How can a binder grip a patch where exposed backbone, charged groups and greasy side chains lie side by side? That is the problem on PurS, a subunit of bacterial phosphoribosylformylglycinamidine synthase, where a helix runs into a loop and then a strand. Any polar group buried there needs a partner to replace the water it loses.

Target sequence: MSRWHGKVTVTLKPSVNDPQGLAVYEGLKTLGFEEVTSVRVGKHIDVILDSPTEEDARRRLAEMCESLLANTIIETYKIEVSKGE

Starting minibinder, 94 residues: SPSPAGRARIEAVLRRGAGVNRGFNEAGRNLDEMSPEAQRALLREYRARFRQALFEVRTAFRTYGPEDTRPLRFLYLRLQQQLDFIEARLAELQ

Here is the predicted structure of the unmutated complex.
């Protein structure tokens, strides 16, 4: 068993409305950031886990995404794994 | 802290809700490629399942309090997000 750091990024698919992104976009325009043409908001989730290999850690993180962390109909996720201490 | 029976109930709610989310992720992977009739059928089935899962989570919030139900908070947000998507897509499909 080794310790791994999983960095999971969950974002809405491009075709999916992002009400939070729209709210942020409108706020930025009101504050004078007129050059902004689009805002999308996602989640970054750090997961620390014990696993025998990097491959196994990545597989388990994908299972976490499919079960809880993401709604893959409307979102995509990206997983980065590095060895912890 | 909840009794052992309370912990078991909260865990069951978590497992069932995560299961509904995973099931829809799998069954709906190619949703946009399905016929409108197939999309409506899948979405109606999962609308019922997400509604039930949300009902169970909300009931747990009322029954066990905020500290004991903390494991359900993220699931609640995920279930709501997906139900909102399902409702919007069904409205588009008539």
């Amino acid at each position: 068993m080794s310790r791994w750091h999983g960095k999971v990024t969950v974002t809405l698919k491009p075709s999916v409305n992002d009400p939070q992104g729209l709210a942020v976009y409108e706020g930025l325009k009101t504050l004078g950031f007129e050059e902004v043409t689009s805002v999308r908001v996602g989640k970054h989730i750090d997961v620390i886990l014990d696993s025998p290999t990097e491959e196994d850690a990545r597989r388990r993180l994908a299972e976490m995404c499919e079960s809880l962390l993401a709604n893959t109909i409307i979102e995509t996720y990206k997983i980065e794994v590095s060895k912890g201490e | 802290s909840p009794s052992p029976a309370g912990r078991a109930r909260i865990e069951a709610v978590l497992r069932r809700g995560a299961g509904v989310n995973r099931g829809f992720n799998e069954a709906g992977r190619n949703l946009d490629e399905m016929s409108p009739e197939a999309q409506r059928a899948l979405l109606r089935e999962y609308r019922a399942r997400f509604r039930q899962a949300l009902f169970e989570v909300r009931t747990a919030f009322r029954t066990y309090g905020p500290e004991d139900t903390r494991p359900l908070r993220f699931l609640y947000l995920r279930l709501q997000q997906q139900l909102d998507f399902i409702e919007a897509r069904l409205a588009e499909l008539q």

All structures here are modeled, and the binding effects estimated from them have not been tested by experiment. Mutations are always in the binder, and the starting design is the current lead until something replaces it.

## Step 1: N21M and Q82L

Q: N21, in helix 1, hydrogen-bonds to the backbone of target S67 and A70, while Q82, in helix 3, rests against target N71. What do N21M and Q82L do?

A: The pair is predicted to be deleterious and is dropped. M21 trades its hydrogen bonds for packing, L82 still meets target N71, and binder R22 stops packing against target S67. Either mutation could be responsible.

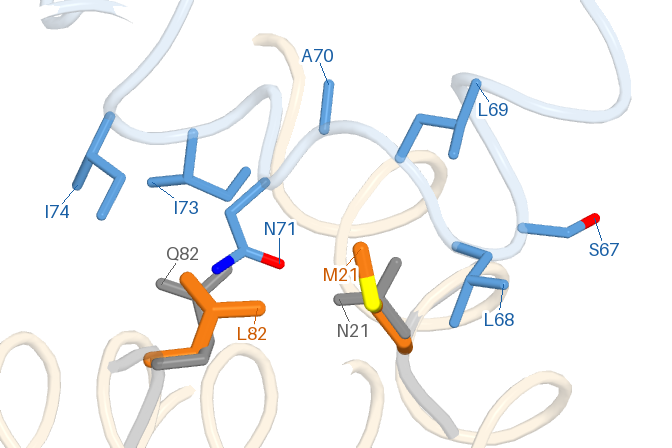
N21M and Q82L near target S67, A70 and N71, with old side chains gray, new ones orange and target residues blue. Throughout, dashed lines are the polar contacts of just the one model drawn; a bond that most other predictions lack is treated as absent in the text.

## Step 2: N25A and Q81S

Q: N25 hydrogen-bonds to the backbone of target E66, A70 and T72, and Q81 to target N71 and E75. What follows from shortening them with N25A and Q81S?

A: A strongly deleterious effect is predicted, so the current lead stays. No reliable bound arrangement emerges, plausibly because the shorter side chains cannot reach those partners.

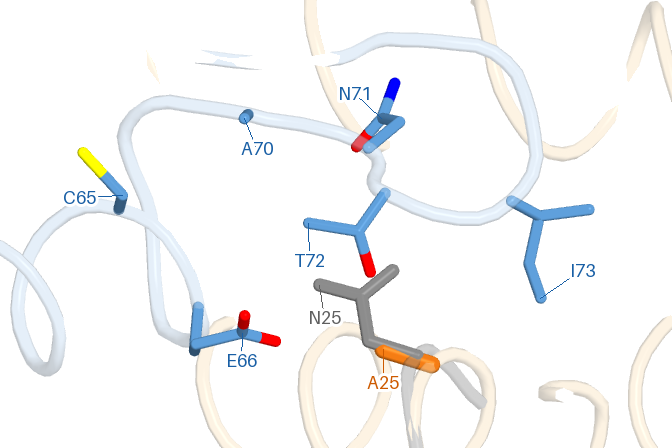
N25A beside target E66, A70 and T72.

## Step 3: L31V and L75I

Q: L31 grazes target I73, and L75 lies against target L68. How do the beta-branched replacements L31V and L75I fare?

A: They are predicted to be deleterious and are not kept. The contacts stay the same and do not explain the loss.

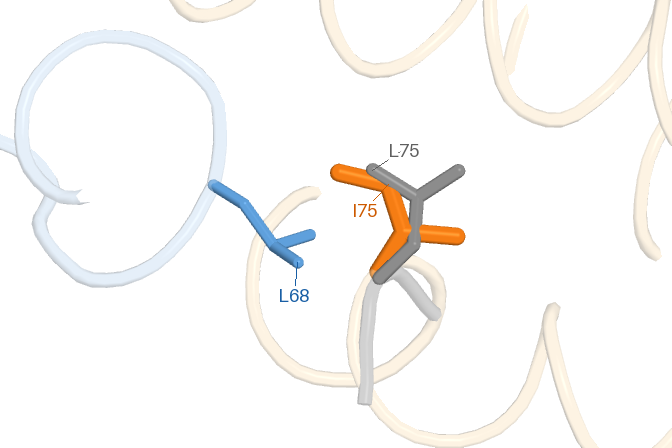
L75I next to target L68.

## Step 4: P71M and Q82A

Q: In helix 3, P71 has no lasting target contact, and Q82 leans on target N71. What about P71M with Q82A?

A: This pair is predicted to be beneficial and joins the current lead. M71 makes no stable contact, and A82 only brushes target N71. Removing proline may steady the helix, or alanine may ease crowding.

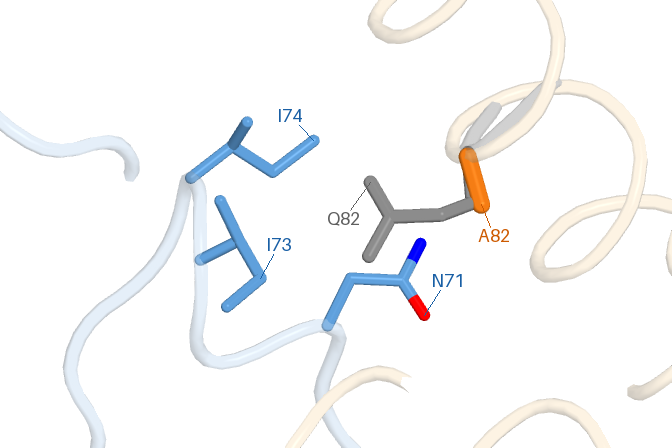
Q82A near target N71, I73 and I74.

## Step 5: P2V and R78K

Q: R78 bonds to target L69 and N71 and forms a salt bridge with target E75, but sits near the positive target K43. P2, in a loop, has no regular partner. What do P2V and R78K bring?

A: The prediction is beneficial, and both carry forward. K78 keeps those bonds, packs against target L69 and avoids the close approach to target K43. Reduced repulsion is a likely reason, though V2, still off the interface, may contribute.

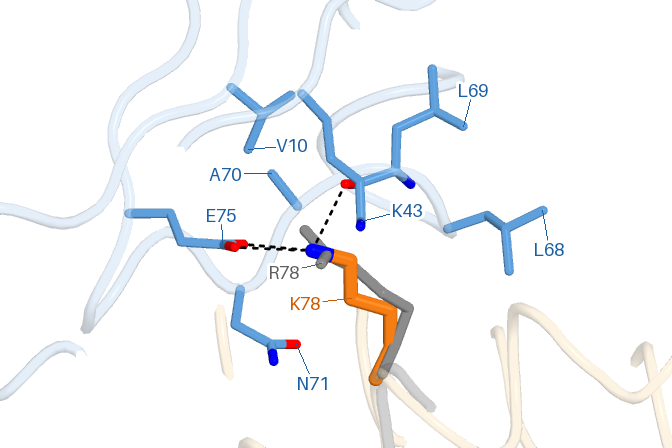
R78K among target K43, L69, N71 and E75.

## Step 6: G19A and Y76F

Q: Neither G19 nor Y76 consistently touches the target. Do G19A and Y76F matter?

A: They are predicted to be neutral and are left out. The new side chains do not engage the target either.

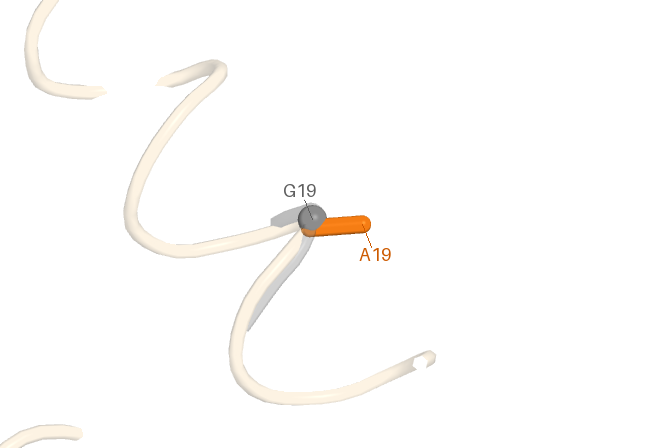
G19A, with no target residue close enough to draw.

## Step 7: R22K and A48G

Q: R22 lies against target E66 and hydrogen-bonds to target S67, while A48, in helix 2, is off the interface. What happens with R22K and A48G?

A: The predicted effect is neutral, leaving the current lead unchanged. K22 only skims those residues and G48 adds no contact, suggesting that arginine's hydrogen bond is dispensable.

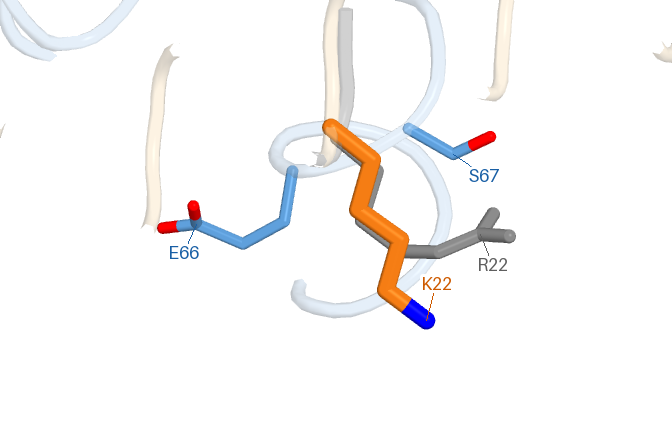
R22K beside target E66 and S67.

## Step 8: R22S and N25L

Q: R22 meets target E66 and S67, and N25 bonds to the nearby target backbone and T72 side chain. How about R22S with N25L?

A: Predicted to be strongly deleterious, the pair is discarded. The model finds no convincing complex. Leucine resembles asparagine in size but its side chain cannot hydrogen-bond, a plausible cause, although R22S may share the blame.

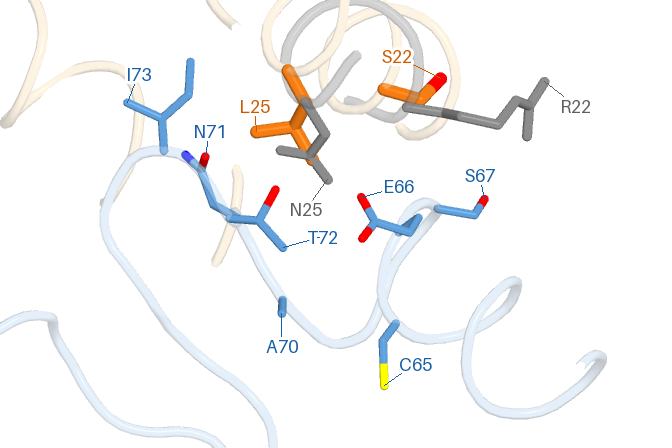
N25L and R22S near target E66, S67, A70 and T72.

## Step 9: A82D and F85G

Q: A82 brushes target N71, and F85 covers target I73 and I74. What comes of A82D and F85G?

A: They are predicted to be highly deleterious and are dropped. D82 bonds to target N71 but approaches the negative target E75, and G85 scarcely reaches target I74. Binder K78 and Q81 both lose hydrogen bonds. Repulsion and a helix loosened by glycine may both play a part.

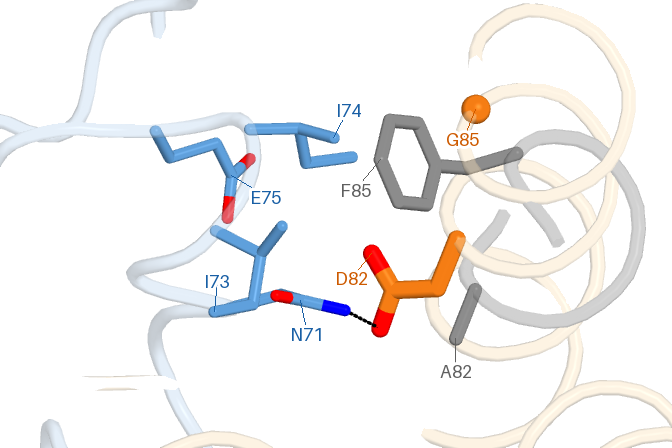
A82D and F85G facing target N71, I73, I74 and E75.

## Step 10: A18S and Q81W

Q: A18 grazes target S67, while Q81 bonds to target N71 and E75 and touches target I74. What do A18S and Q81W change?

A: The prediction is strongly deleterious, so neither stays. S18 remains marginal. W81 reaches target L12, P19 and I74, but that packing apparently cannot replace glutamine's hydrogen bonds.

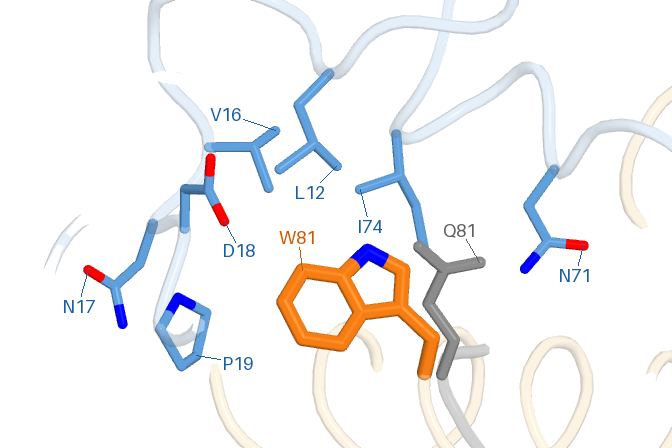
Q81W near target L12, P19, N71 and I74.

## Step 11: A18S and F74Y

Q: F74 sits against target K43, L68 and L69. What if A18S, beside target S67, is paired with F74Y?

A: This combination is predicted to be neutral and is not adopted. Y74 keeps the packing and adds a bond to the target L69 backbone, without evident gain. S18 seems tolerated, pointing to Q81W as the previous step's problem.

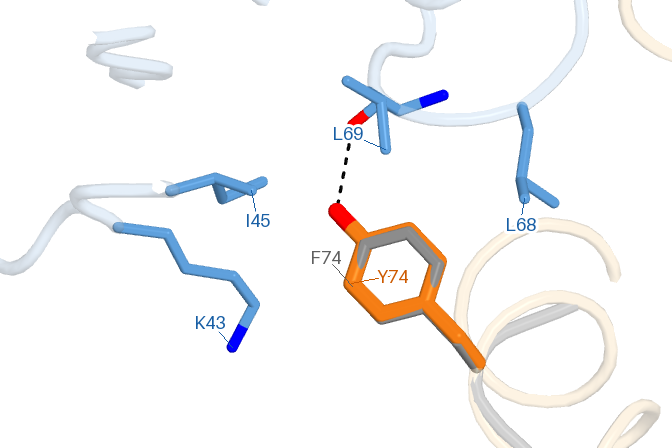
F74Y against target K43, L68 and L69.

## Step 12: R29Q and K78R

Q: R29 forms a salt bridge with target E66, as K78 does with target E75. Where do R29Q and K78R lead?

A: Together they are predicted to be strongly deleterious, and the current lead holds. Q29 loses its bridge, R78 again approaches target K43, and binder Q81 loses its bond to target N71. Poorer charge matching at either position could explain this.

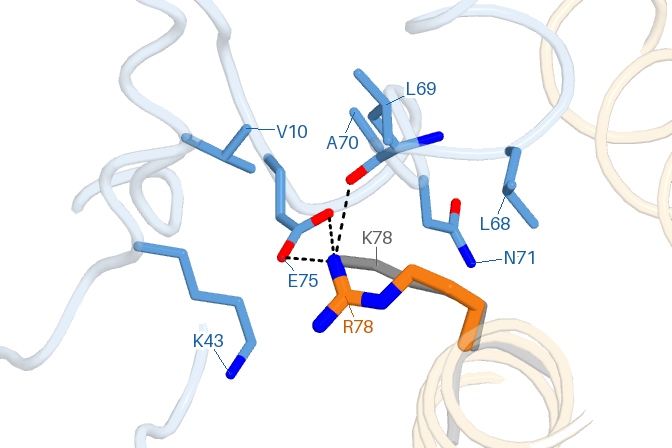
K78R among target K43, L69, N71 and E75.

## Step 13: N25H and L31F

Q: N25 bonds to the backbone of target E66, A70 and T72, and L31 lightly touches target I73. How do the bulkier N25H and L31F fare?

A: A large deleterious effect is predicted, and both are rejected. H25 retains a bond to target T72 but loses the backbone bonds, F31 has no lasting contact, and binder R29 loses its salt bridge. The ring probably cannot reproduce the amide's geometry.

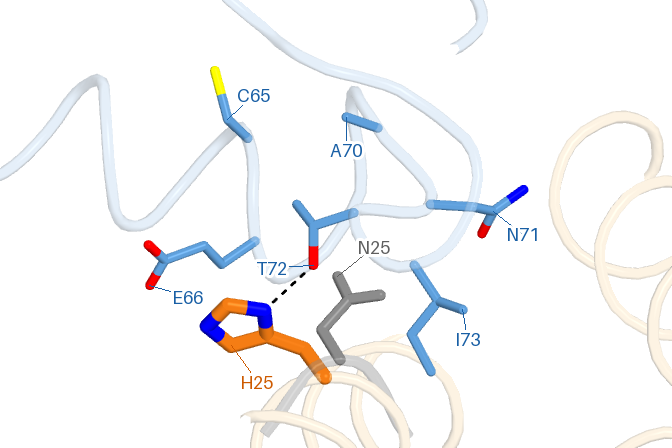
N25H beside target E66, A70 and T72.

## Step 14: F74M and F85I

Q: F74 contacts target K43, L68 and L69, and F85 contacts target I73 and I74. What if F74M and F85I remove both rings?

A: The change is predicted to be strongly deleterious and is dropped. M74 loses target K43, I85 loses target I73, and binder K78 and Q81 stop bonding to target N71. Helix 3 may sit differently as a result of the new shapes.

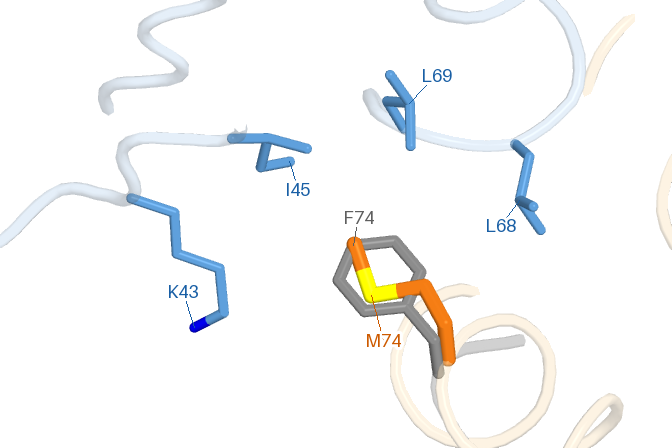
F74M near target K43, L68 and L69.

## Step 15: L75M and F85L

Q: L75 rests on target L68, and F85 on target I73 and I74. What is the effect of L75M with F85L?

A: It is predicted to be deleterious, so the current lead remains. Both positions keep their partners, but binder K78 and Q81 again lose their bonds to target N71, which may outweigh contacts gained on helix 1.

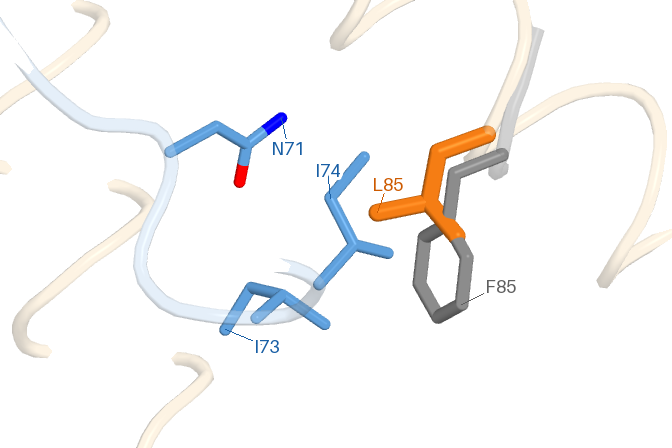
F85L beside target N71, I73 and I74.

## Step 16: N21L and F85A

Q: N21 bonds to the backbone of target S67 and A70, and F85 spans target I73 and I74. What results from N21L and F85A?

A: The pair is predicted to be beneficial and is kept. L21 packs against target S67, L68 and N71, while A85 retains target I74. Unlike the earlier pairs altering F85, this one preserves the bonds from binder K78 and Q81 to target N71, which may explain the difference. Neither mutation can be credited alone.

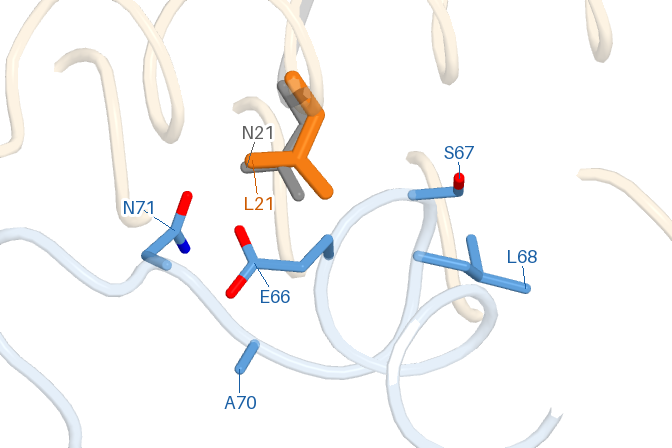
N21L against target S67, L68 and N71.

## What the target wants

The best design comes from step 16 and carries P2V, N21L, P71M, R78K, Q82A and F85A. It is predicted to be far better than the start.

Final sequence: SVSPAGRARIEAVLRRGAGVLRGFNEAGRNLDEMSPEAQRALLREYRARFRQALFEVRTAFRTYGPEDTRMLRFLYLKLQQALDAIEARLAELQ

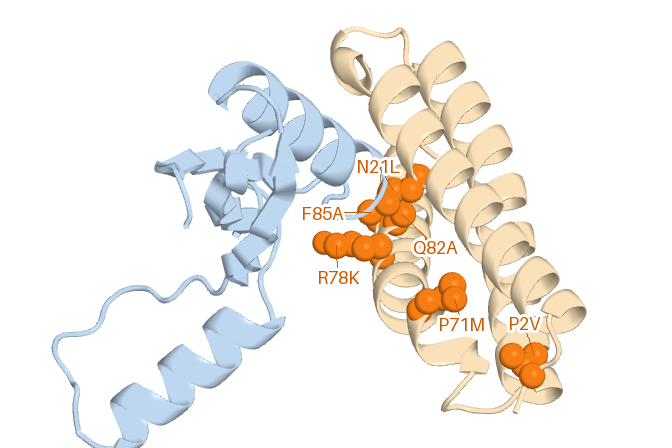
The final complex, with the target pale blue, the binder pale orange and side chains that differ from the start as orange spheres.

The predictions favor precise polar contacts from binder helices 1 and 3: asparagine at 25 for the target backbone, glutamine at 81 for target N71 and E75, and lysine at 78 to reach target E75 without crowding target K43. Binder R29 complements target E66.

Around these, the favored binder places hydrophobic L21, F74 and L75 against target L68, and F24 against target I73. Alanine suffices at binder positions 82 and 85 in the combinations tried, while 22 appears to accept lysine and 74 tyrosine.

Since mutations come in pairs, individual preferences remain inferences. The predictions argue against replacing binder N25 or Q81, putting an acid near target E75, and repacking helix 3 in ways that break its hydrogen bonds to target N71.